Researcher: Which surface of the target does this antibody Fv cover?

Modeller: A mostly helical face of AriR, a two-component-system connector protein from Gammaproteobacteria. Hydrophobic and charged side chains lie together there, beside a short acidic loop. The structures and effects are all model predictions, untested by experiment.

Researcher: The target sequence is: MMVKMMNTAITQQPDIYSALPDHVLSDYFRHAGDALAEEAMVLGAAIRHILIKGEHINNKNIILSLIQTLEVTDDIVHADVIRKTLEIVVGHTIDDI

The starting Fv is: VH: QVQLVQSGAEVKKPGSSVKVSCKASGYSFGVPLYHWVRQAPGQGLEWMGIILPDGQYAYYNQRFKGRVTITADESTSTAYMELSSLRSEDTAVYYCARRDAGYSGSNYWGQGTLVTVSS VL: DIVMTQTPLSLSVTPGQPASISCRSSQSLLEDNGNNYLHWYLQKPGQSPQLLIYKASNRASGVPDRFSGSGSGTDFTLKISRVEAEDVGVYYCMQLVQFPLTFGQGTKLEIK

A model of the two together, with the target as the first chain:
């Protein structure tokens, strides 16, 4: 049974968006709701990855985490979700690195 | 099956720039990720950077930051690496490599481009 | 940067005999998803590198089953159960946990 996270992700998911210093990015995901549910889960995994490593949460580190994940993923559907998440974060970021 | 063909060998003077191209042909369903890797004569491999599939964003090895620019043109399926302010220690074979994310074990390398920097 | 250290740096093997190459990283390559983000490459004489093993233990497409990878964390091993003449070249490990991506120094394998 695969329940798409879109219907429950916003109301039941831990508030990962409060961990983002970039309020424009966090508001973008909040307002998108179910439309970006899979991307929000990918973003959440990237943030947890950064926290486990003891790094600062910022868009640069999120981008690096997403690239690392994309580089090694073997599932084409999941790779496309990661790519979309990466494009959103990059589009909200003013620095190249 | 993807093939990567790089531009030909170049001889450059110190202080100049070089731009190496890497053209992809063939068909792929994955998310292509291009890397640039160099190898000085008789030496090992050194990672230079990565460009994302839409060509908008690149990340660089900090040892080259300020001298390297990596770009891509989706319309021609071509990636580029430009290295400026060349020094004799930049003499190396420059490789492009591509991984198609979503396909296990897929990895493609160009034939390499020898760049020689000499006075 | 994560430092990758290979041993030995050179290896001469009689055809048909096994070979083993070690790669040690200065930081763990094991991520919280249980994967070890280490790849092995072979560069045959006069050729570009080619992927042999990804994520420590998975053979790339077309790679003979005499090649195997093992290890976790900071210590990894590439094994060739029976060396053949076509296996000659330089073997590199590479980590994908932290940018910049980094390679080991290489291990040159020759036939006696």
């Amino acid at each position: 049974m695969m329940v798409k996270m879109m219907n429950t992700a916003i109301t039941q998911q831990p508030d990962i968006y409060s961990a983002l210093p970039d309020h424009v990015l966090s508001d973008y995901f909040r307002h998108a709701g179910d439309a970006l549910a899979e991307e929000a889960m990918v973003l959440g995994a990237a943030i947890r990855h950064i926290l486990i490593k003891g790094e600062h949460i910022n868009n640069k580190n999120i981008i690096l985490s997403l690239i690392q994940t994309l580089e090694v993923t073997d599932d084409i559907v999941h790779a496309d979700v990661i790519r979309k998440t990466l494009e959103i974060v990059v589009g909200h970021t003013i620095d190249d690195i | 099956q993807v093939q990567l063909v790089q531009s030909g060998a170049e001889v450059k003077k110190p202080g100049s720039s070089v731009k190496v191209s890497c053209k992809a042909s063939g068909y792929s369903f994955g998310v292509p990720l291009y890397h640039w890797v160099r190898q000085a004569p008789g030496q090992g491999l050194e990672w230079m950077g990565i460009i994302l599939p839409d060509g908008q964003y690149a990340y660089y090895n900090q040892r080259f930051k300020g001298r390297v620019t990596i770009t891509a043109d989706e319309s021609t399926s071509t990636a580029y690496m430009e290295l400026s302010s060349l020094r004799s220690e930049d003499t190396a074979v420059y490789y492009c490599a591509r991984r198609d994310a979503g396909y296990s074990g897929s990895n493609y390398w160009g034939q390499g481009t020898l760049v020689t920097v000499s006075s | 940067d994560i430092v990758m250290t290979q041993t030995p740096l050179s290896l001469s093997v009689t055809p048909g005999q096994p070979a083993s190459i070690s790669c040690r990283s200065s930081q763990s390559l094991l991520e919280d998803n249980g994967n070890n983000y280490l790849h092995w490459y072979l560069q045959k004489p006069g050729q570009s590198p080619q992927l042999l093993i990804y994520k420590a233990s998975n053979r790339a497409s077309g790679v003979p089953d005499r090649f195997s990878g093992s290890g976790s964390g900071t210590d990894f091993t590439l094994k060739i159960s029976r060396v053949e003449a076509e296996d000659v070249g330089v073997y590199y490990c590479m980590q994908l946990v932290q940018f910049p991506l980094t390679f080991g120094q290489g291990t040159k394998l020759e036939i006696k």

How are residues named?

Modeller: Numbering is sequential along each chain, without an antibody scheme. Binder residues carry VH or VL; all others belong to the target.

Researcher: Is VH Arg99Phe enhancing, neutral or detrimental for affinity?

Modeller: Strongly detrimental, by prediction. In CDR-H3, VH Arg99 forms salt bridges with Glu71 and Asp74 and hydrogen bonds to the backbone of Glu71 and Thr73. Phenylalanine can do neither, which probably explains the loss, although this variant cannot be placed reliably on the target.

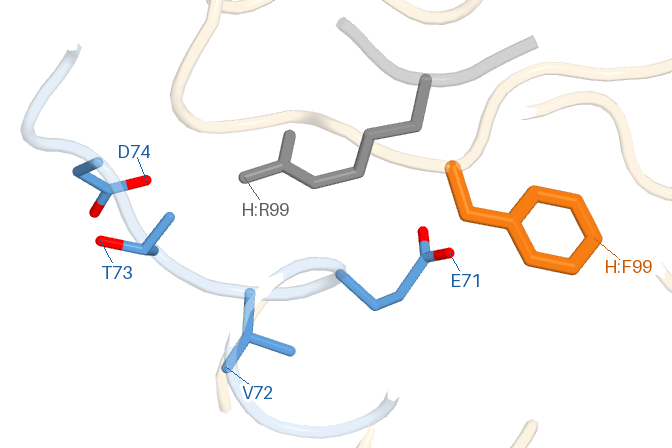
VH Arg99Phe overlaid on the earlier pose near Glu71, Thr73 and Asp74, with the old side chain gray, the new orange and target residues blue. These views use one predicted model apiece and draw its polar contacts as dashes; the text goes by what most predictions agree on, which may be fewer bonds.

Researcher: Could VL Phe99Val boost binding?

Modeller: No, it is predicted to reduce binding. This CDR-L3 ring rests against Leu64, Ile67 and Gln68. Valine reaches only Leu64, apparently too small to cover that stretch of helix.

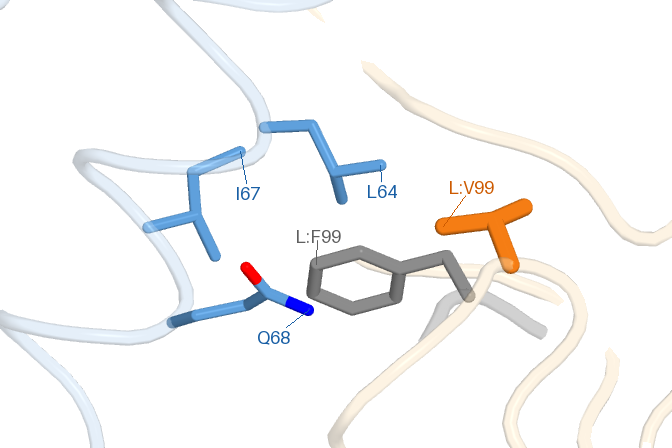
VL Phe99Val beside Leu64, Ile67 and Gln68.

Researcher: How does VH Val31Ile affect the favourability of binding?

Modeller: It is essentially unaffected in the model, so valine stays. VH Val31, in CDR-H1, touches Leu70, Ala79 and Arg83. Isoleucine gives up Leu70 but keeps the others, with similar branched, nonpolar chemistry.

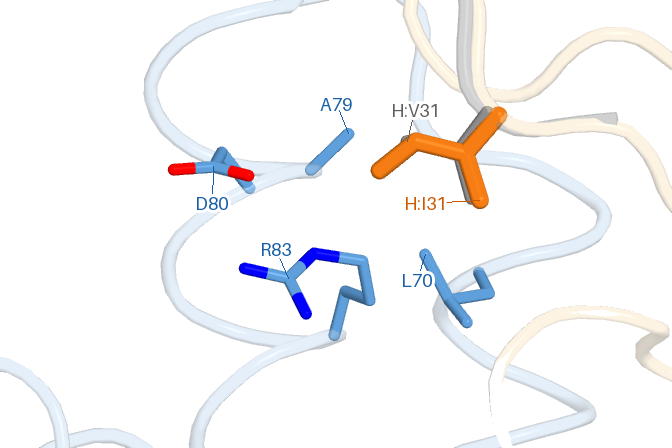
VH Val31Ile among Leu70, Ala79, Asp80 and Arg83.

Researcher: Does the VH Ser104Pro variant gain or lose affinity?

Modeller: It gains a great deal of predicted affinity and becomes the current lead. This CDR-H3 serine hydrogen bonds to Asp74; proline lies against that residue instead, while VH Ile50 gains contact with Ile67. Proline restricts the backbone, so it may hold the loop in a shape suited to binding.

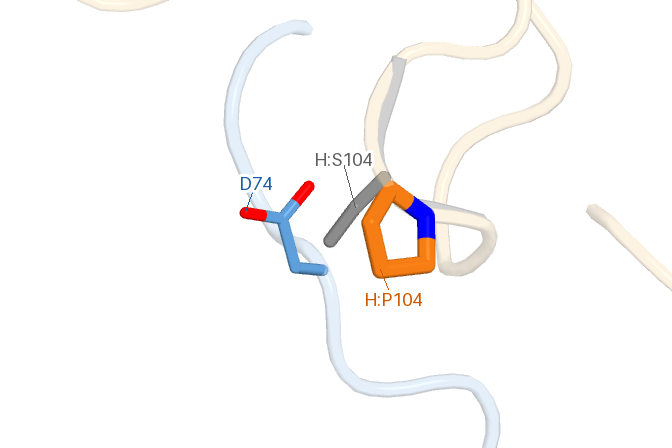
VH Ser104Pro next to Asp74.

Researcher: How would you classify VH Gln56Gly, added to that lead?

Modeller: Neutral, by prediction, and it is not kept. VH Gln56 in CDR-H2 only grazes Val90, and glycine makes no lasting contact. Nearby, VH Leu52 reaches Leu70 and VH Asp54 forms a salt bridge with Arg83, without evident net benefit.

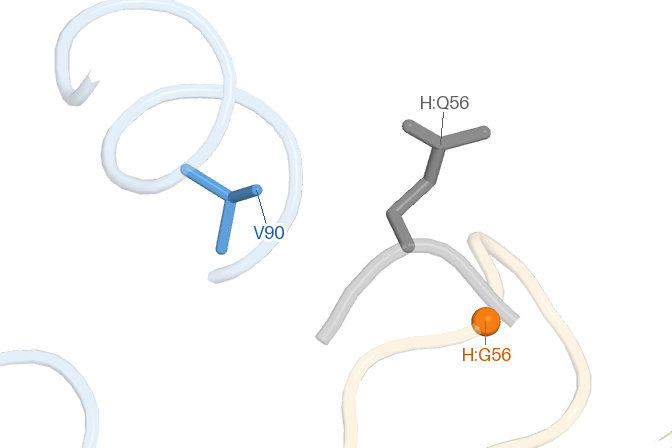
VH Gln56Gly near Val90.

Researcher: Could VH Val31Asn strengthen binding?

Modeller: No, weaker binding is expected. Asparagine touches Arg83 and hydrogen bonds to it, but loses valine's contacts with Leu70 and Ala79. Since isoleucine is tolerated, nonpolar packing seems worth more here than the hydrogen bond.

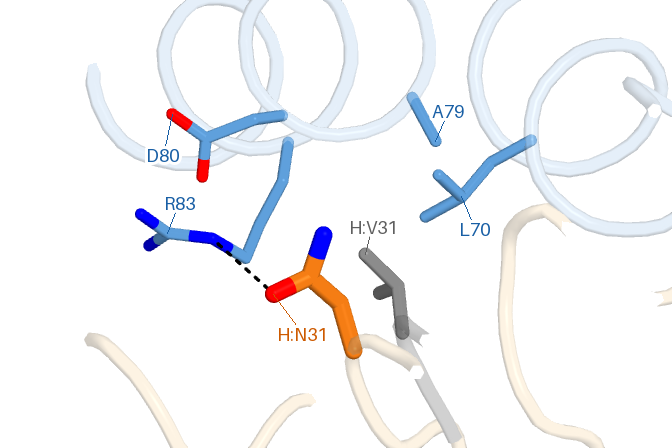
VH Val31Asn among Leu70, Ala79, Asp80 and Arg83.

Researcher: What happens to the favourability of binding with VH Tyr103Val?

Modeller: It goes up in the model, and this mutation joins VH Ser104Pro in the current lead. The CDR-H3 tyrosine leans on Ile76, whereas valine merely brushes Asp74. The contacts do not explain the gain.

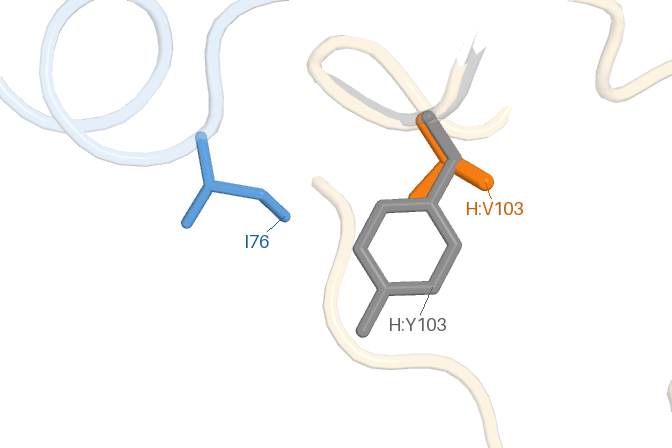
VH Tyr103Val shown with Ile76.

Researcher: Tell me whether VL Leu96Ile gains or loses affinity.

Modeller: Neither; predicted affinity is about level, and leucine stays. Both residues hydrogen bond to Gln68 through the CDR-L3 backbone, while the side-chain contact moves from Glu71 to Val72, apparently an even trade.

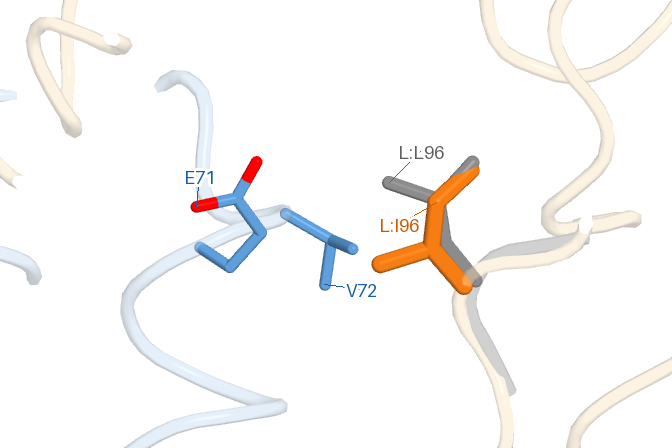
VL Leu96Ile beside Glu71 and Val72.

Researcher: Classify VH Gly102Lys: enhancing, neutral or detrimental?

Modeller: Highly detrimental in the model. VH Gly102 in CDR-H3 makes a backbone-to-backbone hydrogen bond with Thr73. Lysine loses it and meets Ile76, while VH Val31 leaves Leu70, Ala79 and Arg83. New contacts elsewhere with Leu70 and Glu71 apparently cannot compensate.

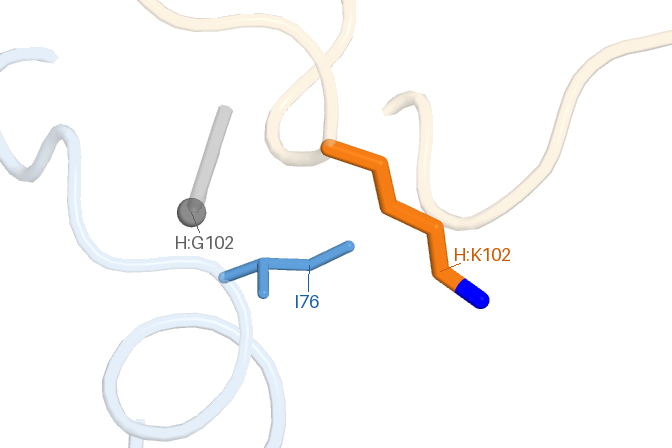
VH Gly102Lys near Ile76, with the previous binder overlaid on the new pose.

Researcher: Could VH Leu33Arg boost binding?

Modeller: No, predicted binding falls sharply. VH Leu33 in CDR-H1 sits against Leu70 and Glu71. Arginine keeps those contacts, adding a salt bridge to Glu71 and a hydrogen bond to its backbone. However, VH Val31 loses Leu70, and VH Arg99 loses its Glu71 packing and Thr73 bond. The newcomer seems to disturb its neighbours.

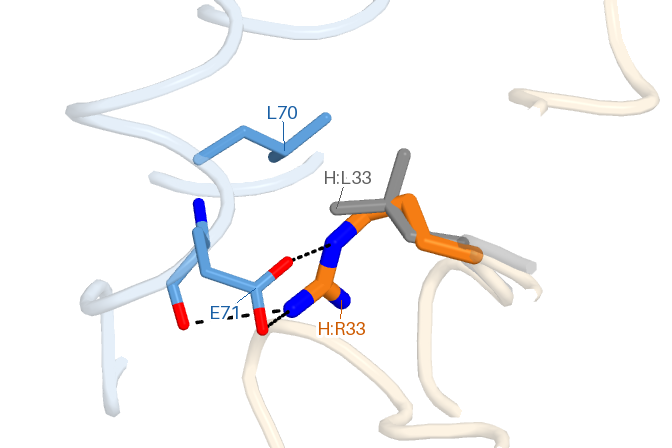
VH Leu33Arg beside Leu70 and Glu71.

Researcher: How does binding favourability respond to VH Gly102Ser?

Modeller: It drops steeply, by prediction. Even serine loses the Thr73 backbone bond, and it scarcely reaches Ile76. VH His35 gains packing against Glu71, but VH Val31, VH Ile50 and VH Ala101 lose Ala79, Ile67 and Leu70 respectively. The loop may need glycine's small size or backbone freedom.

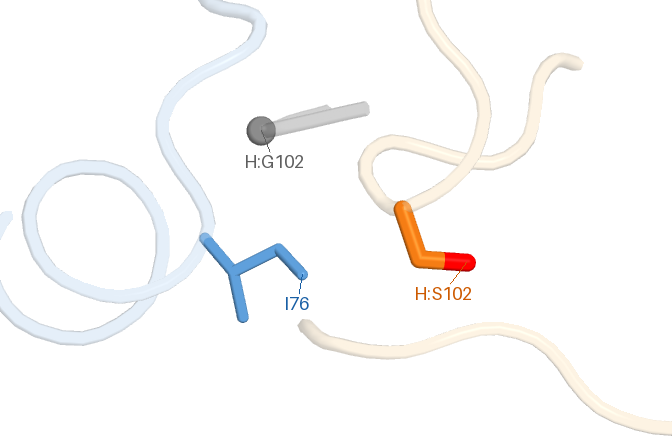
VH Gly102Ser near Ile76, with the previous binder overlaid on the new pose.

Researcher: Does VH Leu33Lys gain or lose affinity?

Modeller: It loses much predicted affinity. Lysine retains the Leu70 and Glu71 contacts and forms a salt bridge with Glu71. Despite some gains elsewhere, VH Tyr57 loses Ile67 and, as with arginine, VH Val31 loses Leu70 and VH Arg99 its Thr73 bond. A long, positive side chain seems to cost more here than charge pairing returns.

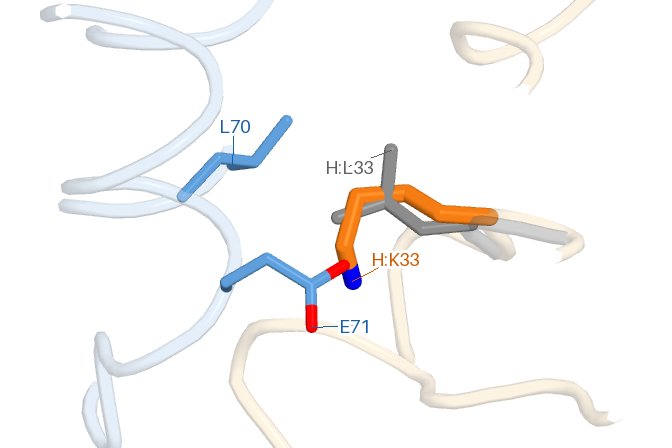
VH Leu33Lys beside Leu70 and Glu71.

Researcher: Is VH His35Asn enhancing, neutral or detrimental?

Modeller: Severely detrimental, according to the prediction. Both residues hydrogen bond to Glu71 from CDR-H1, though VL Lys55 loses its bond to the Val72 backbone. That hardly explains so large an effect; perhaps the histidine ring also supports the surrounding loops.

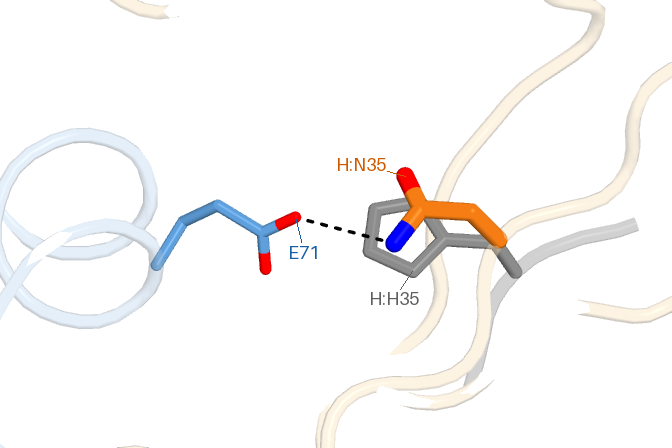
VH His35Asn next to Glu71.

Researcher: Could VL Phe99Thr strengthen binding?

Modeller: No, it is expected to weaken binding greatly. In the current lead, the ring covers Ile67 and Gln68; threonine touches only Leu64. VH Phe29 and VH Tyr59 pick up contacts, but as with valine, a small branched residue seems unable to replace the ring.

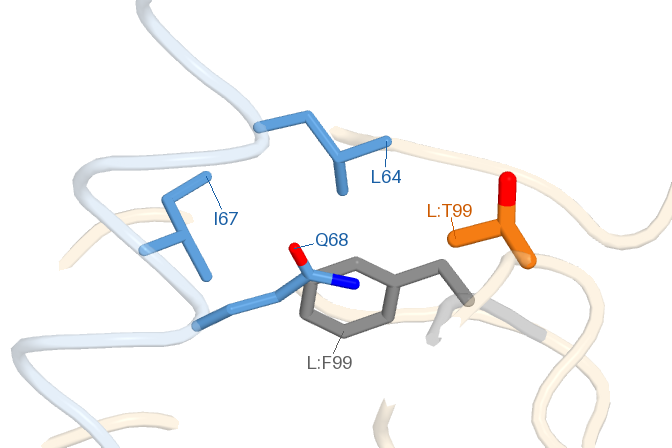
VL Phe99Thr beside Leu64, Ile67 and Gln68.

Researcher: How does VH Gly102Leu affect the favourability of binding?

Modeller: It goes far down in the model. Leucine meets Ile76, but the Thr73 bond disappears, VH Ala101 leaves Leu70 and VL Lys55 loses its Val72 bond. Charged, polar and hydrophobic replacements all lose the Thr73 bond, suggesting that having a side chain is itself the problem.

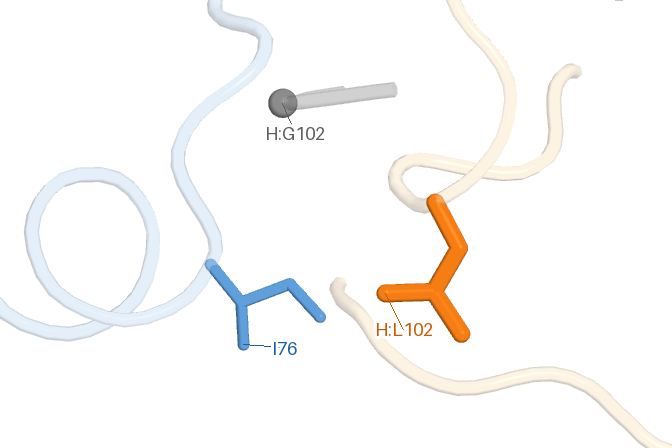
VH Gly102Leu near Ile76, with the previous binder overlaid on the new pose.

Researcher: Which variant is best overall?

Modeller: VH Ser104Pro + VH Tyr103Val, which has a confidently modelled interface and is predicted to bind far better than the start. Its sequence is: VH: QVQLVQSGAEVKKPGSSVKVSCKASGYSFGVPLYHWVRQAPGQGLEWMGIILPDGQYAYYNQRFKGRVTITADESTSTAYMELSSLRSEDTAVYYCARRDAGVPGSNYWGQGTLVTVSS VL: DIVMTQTPLSLSVTPGQPASISCRSSQSLLEDNGNNYLHWYLQKPGQSPQLLIYKASNRASGVPDRFSGSGSGTDFTLKISRVEAEDVGVYYCMQLVQFPLTFGQGTKLEIK

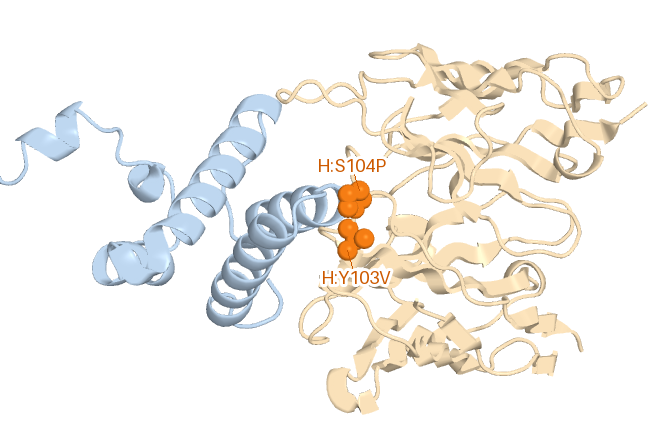
The final complex, with the target pale blue, the binder pale orange and the side chains of VH Ser104Pro + VH Tyr103Val as orange spheres.

Researcher: What does this target want from a binder?

Modeller: Around Glu71 through Asp74, the predictions favour precisely placed polar partners: VH Arg99 and VL Lys55 for positive charge, VH His35 at Glu71, and VH Gly102 for backbone pairing with Thr73. In the same CDR-H3 loop as that glycine, they prefer VH Val103 to tyrosine and VH Pro104 to serine.

Along the helices they favour nonpolar packing: an aromatic ring at VL position 99, leucine at VH position 33, and valine or isoleucine at VH position 31. They argue against replacing the glycine, arginine or histidine, shrinking that ring, or trading nonpolar packing for a hydrogen bond or salt bridge, even with a charged target residue close by.